# Reading an Arginine-Rich Surface: Mutations in a Three-Helix Minibinder

The surface covered here is a helical face rich in arginine and serine, with a proline at one edge and a loop arginine nearby. It belongs to an HTH marR-type domain-containing protein from Cellulomonas, a member of a family best known for DNA-binding transcription regulators. The binder is a 94-residue minibinder that meets this face mostly with its second helix.

All structures and binding outcomes below are computed predictions; none has been measured in a laboratory.

Target sequence: MPPTPTDRDLADLAELVLAVARDLQSPRARADGVPTLTPTETAVIRYLHGHPGASPSAVADATGLQRSNLSTTLRSLEGKGLVERTHDEHDRRAVVLRPTAQAADDIARLRRQWADRLAGALGDDAGGVAEATALLDRLERRLGPRA

Starting binder, the first parent sequence: GLSEAEVKRIFDKYFQRFIDEFQRRVEEGMDIDDAFLYAFNEYHDALLDELRAAAGDDADGEALDALFDRVGESFGKEADAAFDRLEAELKAAQ

Predicted complex (target, then binder):
């Protein structure tokens, strides 16, 4: 049975997560030709990449964004050519949101650059990636808004 | 330029149009988040476009950008409050 983490252990983890995230978001990590995205824009485009055709309500629930912020974020992503809005052919009042082909390309390039950067930093000491991913996935689900 | 009274007039005009459209779509059965997104983008953009047009080319660019940021943010905050009020009303009527 692993020991129960202390308050210090948890605070250290939080500080490290923030530090690594900052480094991964730096301009040097950005793929050539990929627009700079805010954390909010990244959260929205990441969700839509996994859930193309999602409704605005689904995006709001998943991201926890205030509705005005979601609306301006979506407009910004549309202006960058990364999200498109369409209407259901049977109900033109229903809006669905999809990433563009450009967004899919940009996401793939960013994910490759992140993977390359982490692989370079870890070198031969790459054990624990699966466990870290599982932990962070649990934290994201439990700290974020529930669907 | 833009006077405080003119900014308020333009703000109130587009906020009322947003509220009317938002409420109408919810009354017609649209999901409240979808109704908000549909109405907000149109009138938030229209607000800023009319403010820009009314300010003309002679205004101080830095001061003008700061004003538009504050006005757009105020519009968003008021719209979020309207969302919360309507959502609470729908739950209470259940």
């Amino acid at each position: 049975m692993p020991p129960t983490p202390t308050d210090r252990d948890l605070a250290d983890l939080a500080e490290l997560v923030l530090a690594v995230a900052r480094d991964l978001q730096s301009p040097r990590a950005r793929a050539d030709g990929v627009p700079t995205l805010t954390p909010t824009e990244t959260a929205v485009i990441r969700y839509l990449h996994g859930h193309p055709g999602a409704s605005p309500s689904a995006v709001a629930d998943a991201t926890g964004l205030q509705r005005s912020n979601l609306s301006t974020t979506l407009r910004s992503l549309e202006g960058k050519g990364l999200v498109e809005r369409t209407h259901d052919e049977h109900d033109r009042r229903a809006v669905v949101l999809r990433p563009t082909a450009q967004a899919a390309d940009d996401i793939a390039r960013l994910r490759r650059q992140w993977a390359d950067r982490l692989a370079g930093a870890l070198g031969d000491d790459a054990g624990g990636v699966a466990e870290a991913t599982a932990l962070l996935d649990r934290l994201e689900r439990r700290l974020g808004p529930r669907a | 330029g833009l006077s405080e009274a003119e900014v308020k007039r333009i703000f109130d005009k587009y906020f009322q149009r947003f509220i009317d459209e938002f409420q109408r779509r919810v009354e017609e059965g649209m999901d409240i988040d979808d109704a908000f997104l549909y109405a907000f983008n149109e009138y938030h953009d229209a607000l800023l476009d009319e403010l820009r047009a009314a300010a003309g080319d002679d205004a101080d660019g830095e001061a003008l950008d700061a004003l538009f940021d504050r006005v757009g943010e105020s519009f968003g905050k008021e719209a979020d409050a309207a969302f919360d009020r309507l959502e609470a009303e729908l739950k209470a009527a259940q």

In the starting model, binder Phe36, Leu37 and Phe40 on helix 2 lie against target Pro56, Arg67, Ser68 and Ser71. Binder Asp33 pairs with target Arg67, though target Asp61, a like charge, is close by. Binder Asp45 pairs with target Arg75. From helix 3, Asp80 hydrogen-bonds to Ser68 and Phe83 covers Arg67. Binder Glu28 and Met30 reach Arg93. Each trial changes the current parent sequence, which is replaced only when a variant is predicted to be better.

## Trial 1: F40S/D45W

Problem: On helix 2, Phe40 packs against target Ser68 and Ser71, while Asp45 forms a salt bridge with target Arg75. What is the expected affinity change for the F40S/D45W variant?

Solution: A large decrease, so the parent sequence stays. The model finds no reliable placement for either new side chain. Serine is much smaller than phenylalanine, and tryptophan lacks aspartate's negative charge, so both losses may contribute; the trial cannot separate them.

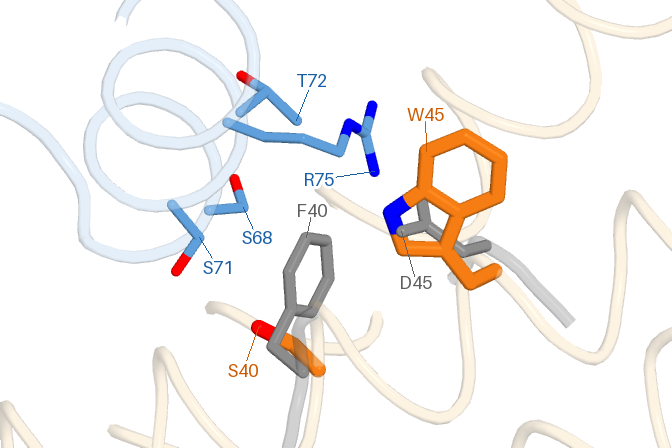
F40S and D45W laid onto the earlier design's pose near target Ser68, Ser71, Thr72 and Arg75, with old side chains gray, new ones orange and target residues blue. Here and below, any dashes link polar atoms that lie close in one sampled model; a bond that most other predictions lack is treated as absent in the text.

## Trial 2: D45T/F83Y

Problem: Asp45 still pairs with target Arg75, and Phe83 on helix 3 packs against target Arg67. Is the D45T/F83Y variant predicted to be an improvement on the parent sequence?

Solution: Yes, an improvement, and both mutations carry forward. Thr45 hydrogen-bonds to Arg75, while Tyr83 keeps the packing on Arg67 and adds a hydrogen bond. Binder Asp34 also gains contacts with target Ala94 and Val95. Tyrosine's hydroxyl plausibly helps, but the two mutations came together and share the credit.

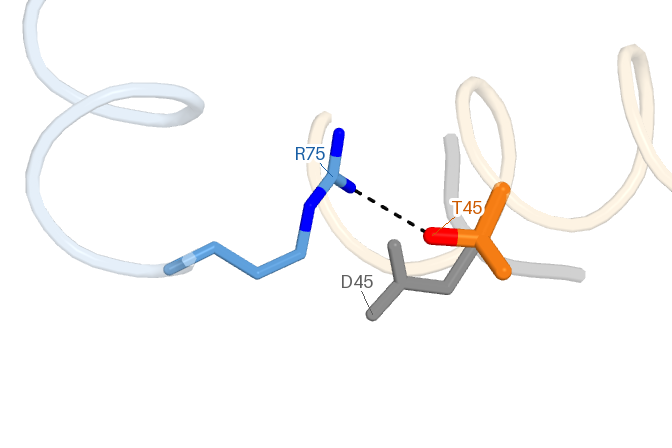
D45T beside target Arg75.

## Trial 3: N41I

Problem: Asn41, on helix 2, now hydrogen-bonds to target Arg75. Does N41I tend to improve or spoil predicted binding?

Solution: It tends to spoil it, by a large margin; the parent sequence is unchanged. Ile41 packs against Ser71, Thr72 and Arg75, but binder Met30 loses Arg93, and Asp34 loses Ala94 and its hydrogen bond to the backbone of Val95. The likely reason is that the new nonpolar contact does not make up for the polar and loop contacts lost.

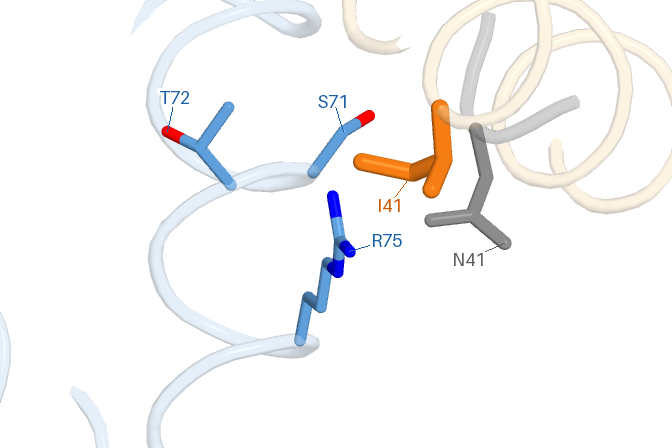
N41I near target Ser71, Thr72 and Arg75.

## Trial 4: Y14Q/N41I

Problem: Tyr14, on helix 1, has no steady contact with the target; Asn41 again starts with its hydrogen bond to Arg75. What is the expected affinity change for the Y14Q/N41I variant?

Solution: A decrease, again a large one, and the parent sequence stays. Gln14 also makes no steady contact. Ile41 packs only on Ser71, and Asp34 again loses its contacts with Ala94 and the Val95 backbone, while Leu37 loses Val95. The shared loss at Asp34 suggests, without proving, that isoleucine disturbs the fit in this background.

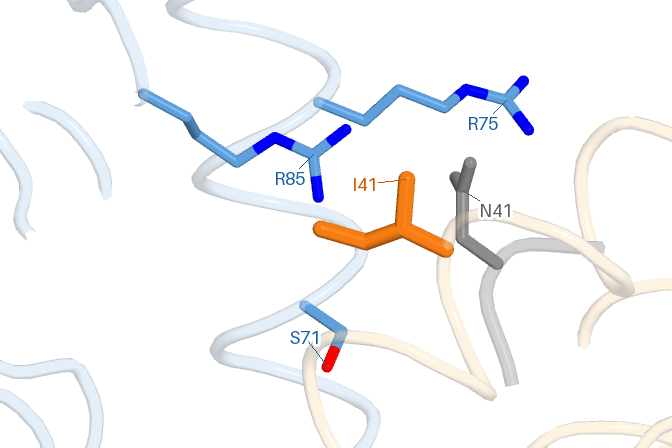
N41I near target Ser71, Arg75 and Arg85.

## Trial 5: N41K/D80E

Problem: Asn41 hydrogen-bonds to target Arg75, and Asp80 on helix 3 packs on Gln66 and Ser68 and hydrogen-bonds to Ser68, including its backbone. Is the N41K/D80E variant predicted to be an improvement on the parent sequence?

Solution: No, a large step backward, so neither mutation is kept. Neither new side chain settles into a dependable position. Lysine would bring positive charge toward an arginine, a plausible source of repulsion, but the longer Glu80 could matter too.

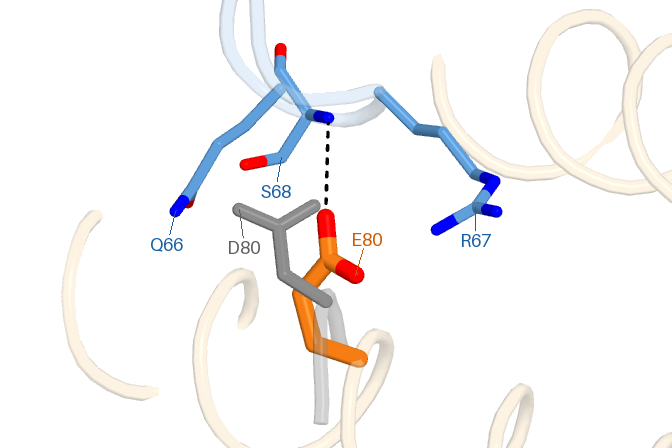
D80E near target Gln66, Arg67 and Ser68.

## Trial 6: Y38E/H44Y

Problem: On helix 2, Tyr38 packs against target Val95, and His44 hydrogen-bonds to target Arg75. Does the Y38E/H44Y pair tend to improve or spoil predicted binding?

Solution: It tends to improve it, and both mutations join the parent sequence. Glu38 hydrogen-bonds to His87 and still packs on Val95; Tyr44 gives up the Arg75 hydrogen bond and packs on Thr72. Leu37 loses Val95. An acidic side chain plausibly suits this basic neighborhood, though the pair does not show which mutation matters more.

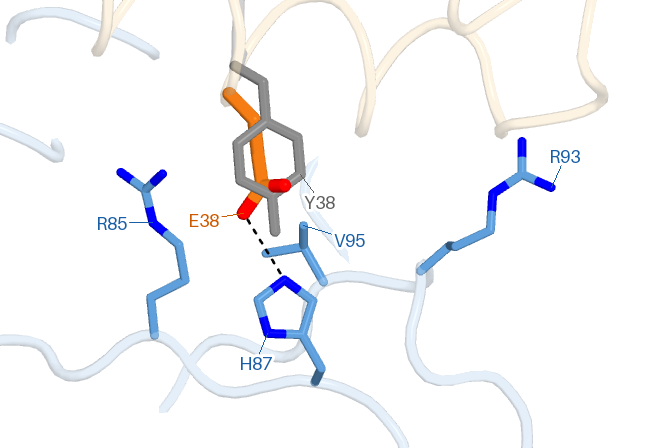
Y38E near target Arg85, His87, Arg93 and Val95.

## Trial 7: E38L

Problem: Glu38 now hydrogen-bonds to target His87 and packs on Val95. What is the expected affinity change for the E38L variant?

Solution: None to speak of, so the parent sequence keeps glutamate. Leu38 packs on Arg85 and Val95, while Leu37 loses its contact with Arg85. Nonpolar packing may roughly offset the lost hydrogen bond.

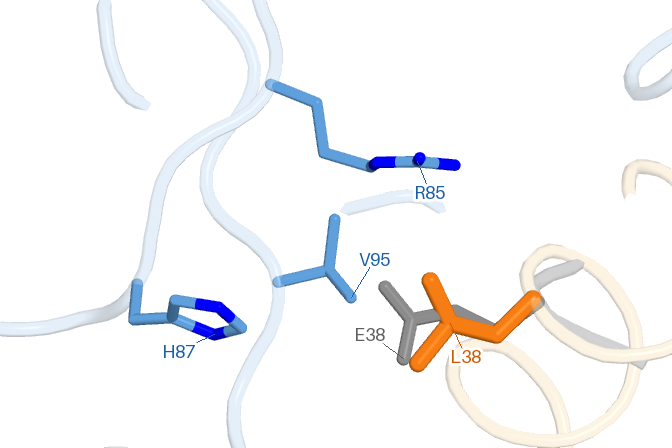
E38L near target Arg85, His87 and Val95.

## Trial 8: E38V

Problem: The same Glu38, with the same contacts to His87 and Val95, now becomes a shorter nonpolar residue. Is the E38V variant predicted to be an improvement on the parent sequence?

Solution: No, roughly equal, and glutamate remains. Val38 makes only marginal contact with Arg85 and Val95. The contacts do not explain why so little is lost.

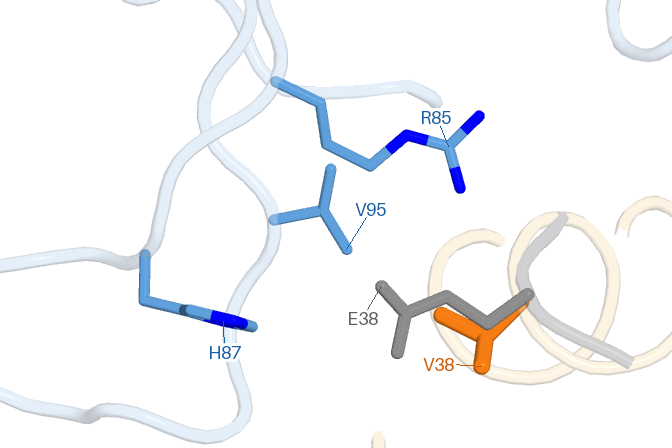
E38V near target Arg85, His87 and Val95.

## Trial 9: N41I

Problem: In the present parent sequence, with Glu38 and Tyr44 in place, Asn41 makes only slight contact with target Arg75 and Arg85. Does N41I tend to improve or spoil predicted binding here?

Solution: It tends to improve it, and Ile41 carries forward. It packs on Arg75 and Arg85, and neighboring Tyr44 gains packing on Arg75. Isoleucine can lie against the nonpolar part of an arginine side chain. Unlike in the earlier background, no contacts are reported lost elsewhere, which may be why the same mutation now fares differently.

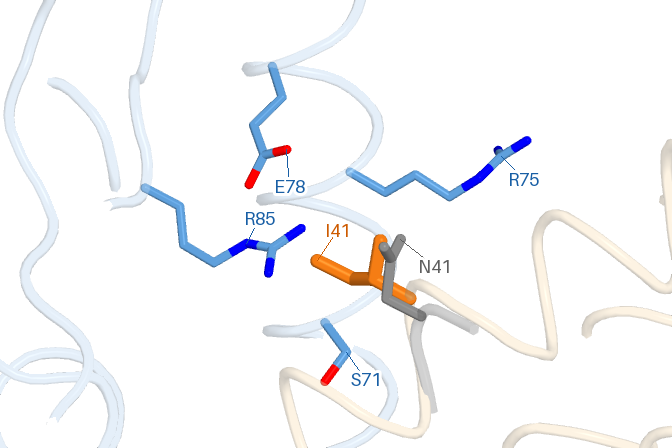
N41I near target Ser71, Arg75, Glu78 and Arg85.

## Trial 10: K8R/Y44S

Problem: Lys8, on helix 1, has no steady target contact, while Tyr44 packs on target Thr72 and Arg75. What is the expected affinity change for the K8R/Y44S variant?

Solution: None to speak of, so the parent sequence is unchanged. Arg8 still makes no steady contact. Ser44 hydrogen-bonds to Arg75, but Phe40 loses Thr72 and Thr45 loses its hydrogen bond to Arg75. The polar gain may roughly balance these losses.

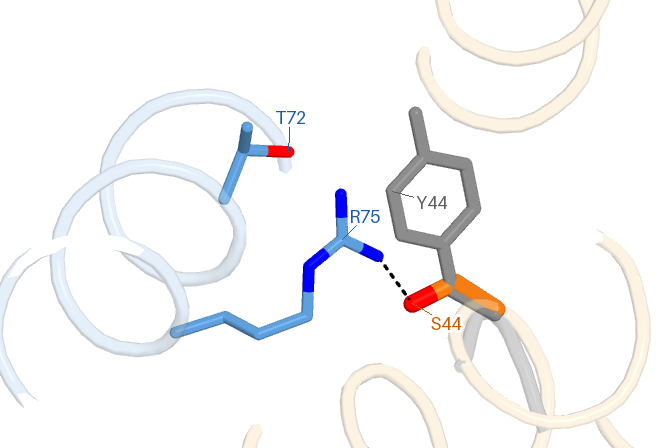
Y44S near target Thr72 and Arg75.

## Trial 11: L37V/T45D

Problem: Leu37 packs on target Pro56, Ser71, Leu74 and Arg85, and Thr45 hydrogen-bonds to Arg75. Is the L37V/T45D variant predicted to be an improvement on the parent sequence?

Solution: No, roughly equal; Leu37 and Thr45 stay. The smaller Val37 keeps only Pro56 and Leu74, while Asp45 packs on Arg75 and forms a salt bridge with it. Ile41 gains Ser71 and Tyr44 loses Thr72. The added charge pairing may offset the reduced packing.

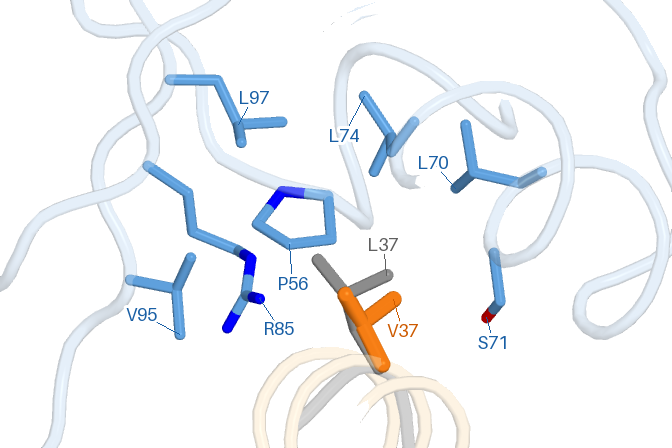
L37V near target Pro56, Leu70, Ser71, Leu74, Arg85, Val95 and Leu97.

## Trial 12: E28R/L48W

Problem: Glu28, on helix 1, hydrogen-bonds to target Arg93 through its backbone, and Leu48 on helix 2 only grazes Arg75. Does the E28R/L48W pair tend to improve or spoil predicted binding?

Solution: It seems to do neither, and the parent sequence stays. Arg28 keeps the same backbone hydrogen bond, and Trp48 still only grazes Arg75. With both contacts essentially unchanged, a flat result is unsurprising.

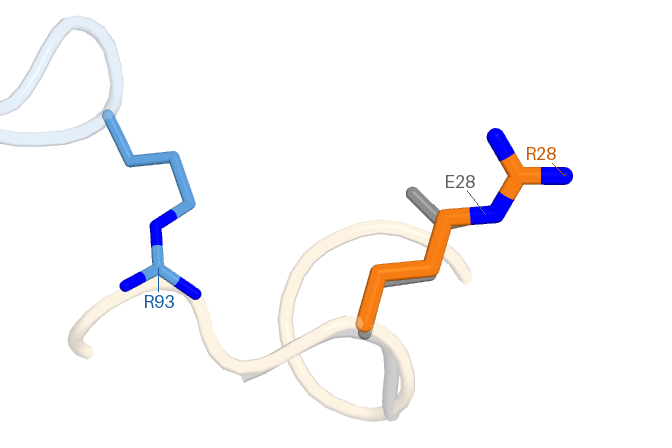
E28R near target Arg93.

## Trial 13: E38T

Problem: With Ile41 in place, Glu38 forms a salt bridge with target Arg85, hydrogen-bonds to His87 and packs on Val95. What is the expected affinity change for the E38T variant?

Solution: A decrease, so glutamate stays. Thr38 has only faint contact with Arg85 and Val95, although Asp34 gains packing on Pro56. Threonine carries no charge, so losing the pairing with Arg85 is a likely cause.

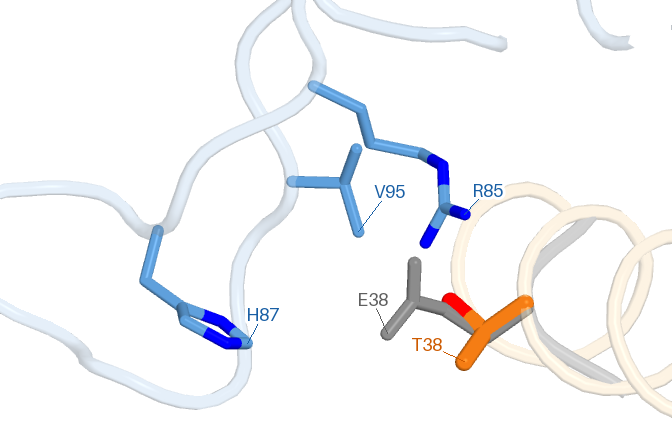
E38T near target Arg85, His87 and Val95.

## Trial 14: E28R/F36Y

Problem: Glu28 offers its backbone hydrogen bond to target Arg93, and Phe36 on helix 2 packs on Arg67 and Ser68. Is the E28R/F36Y variant predicted to be an improvement on the parent sequence?

Solution: No, roughly equal, so neither mutation is kept. Arg28 preserves the backbone contact. Tyr36 preserves the aromatic packing and adds a hydrogen bond to the backbone of Ser68. The contacts do not show why this addition brings no predicted gain.

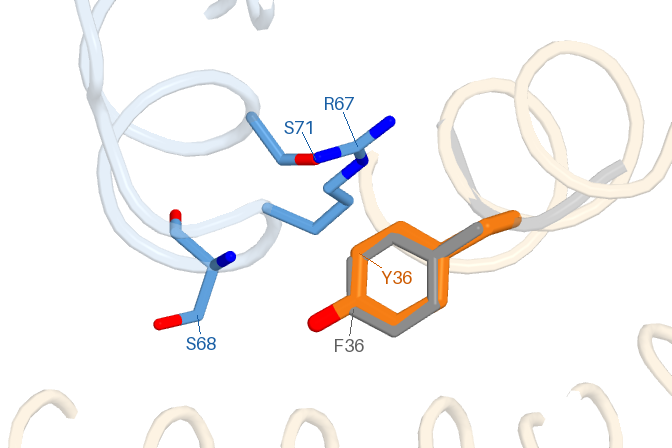
F36Y near target Arg67, Ser68 and Ser71.

## Trial 15: D33E/E38N

Problem: Asp33, on helix 2, packs on target Pro56 and Ser57, hydrogen-bonds to Ser57 and forms a salt bridge with Arg67. Glu38 holds Arg85, His87 and Val95. Does the D33E/E38N pair tend to improve or spoil predicted binding?

Solution: It tends to spoil it, by a large margin, and the parent sequence stands. Glu33 keeps the salt bridge but loses Pro56 and the Ser57 hydrogen bond. Asn38 packs on Val95 and hydrogen-bonds to the Arg93 backbone, but loses Arg85 and His87. Asp84 gains a salt bridge with Arg67, while Asp34 loses Val95 and Leu37 loses Arg85. Losing glutamate's charge at 38 may contribute, but the trial cannot apportion the damage.

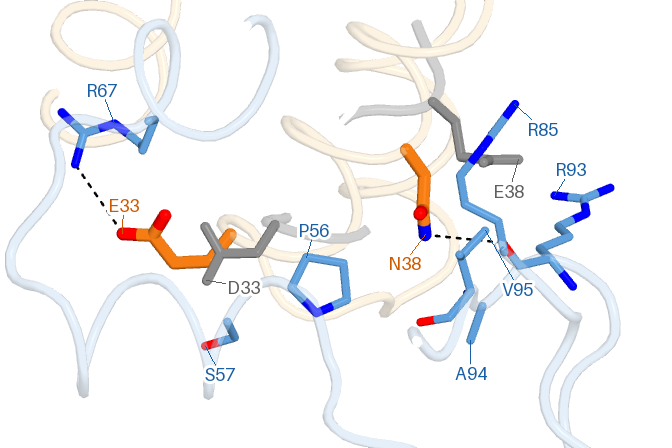
D33E and E38N near target Pro56, Ser57, Arg67, Arg85, Arg93, Ala94 and Val95.

## The final design

The best predicted design is the parent sequence left after the last trial. It carries Y38E, N41I, H44Y, D45T and F83Y, and is predicted to bind far better than the starting design.

Final binder: GLSEAEVKRIFDKYFQRFIDEFQRRVEEGMDIDDAFLEAFIEYYTALLDELRAAAGDDADGEALDALFDRVGESFGKEADAAYDRLEAELKAAQ

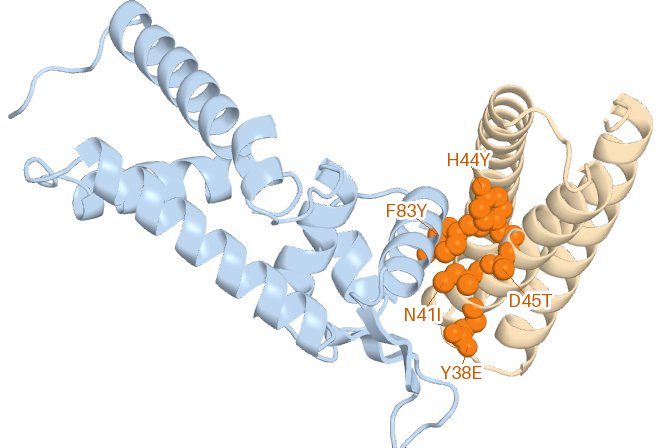
The whole final complex, with the target pale blue, the binder pale orange and side chains that differ from the start shown as orange spheres.

## What this target wants from a binder

The predictions favor a second helix that combines nonpolar packing with well-placed acidic and polar groups. Phe36, Leu37 and Phe40 form its packing core over Pro56, Arg67, Ser68, Ser71, Thr72, Leu74 and Arg85. Tyrosine at 36 and valine at 37 look tolerable, though each was tried alongside another mutation. Replacing Phe40 with serine is best avoided, with the caution that D45W came with it.

The arginines welcome partners of more than one kind. Asp33 serves Arg67, and Tyr83 adds a polar contact there while keeping its ring. At 45, threonine and aspartate both look serviceable toward Arg75, while tryptophan appeared only in a poor pair. At 44, tyrosine and serine look similar.

Position 38 favors glutamate, which reaches Arg85 and His87. Leucine and valine matched it before Ile41 arrived; threonine was worse afterward, and asparagine appeared only in a poor pair. Position 41 teaches context: isoleucine is unfavorable in one background and favorable once Glu38 and Tyr44 are present, while lysine is a doubtful choice near Arg75.

On helix 3, Asp80 is worth keeping for Ser68, since its one replacement came in a poor pair. At 28, the backbone makes the contact, so the side chain appears free to vary. Above all, the predictions favor retesting a mutation when its neighbors change.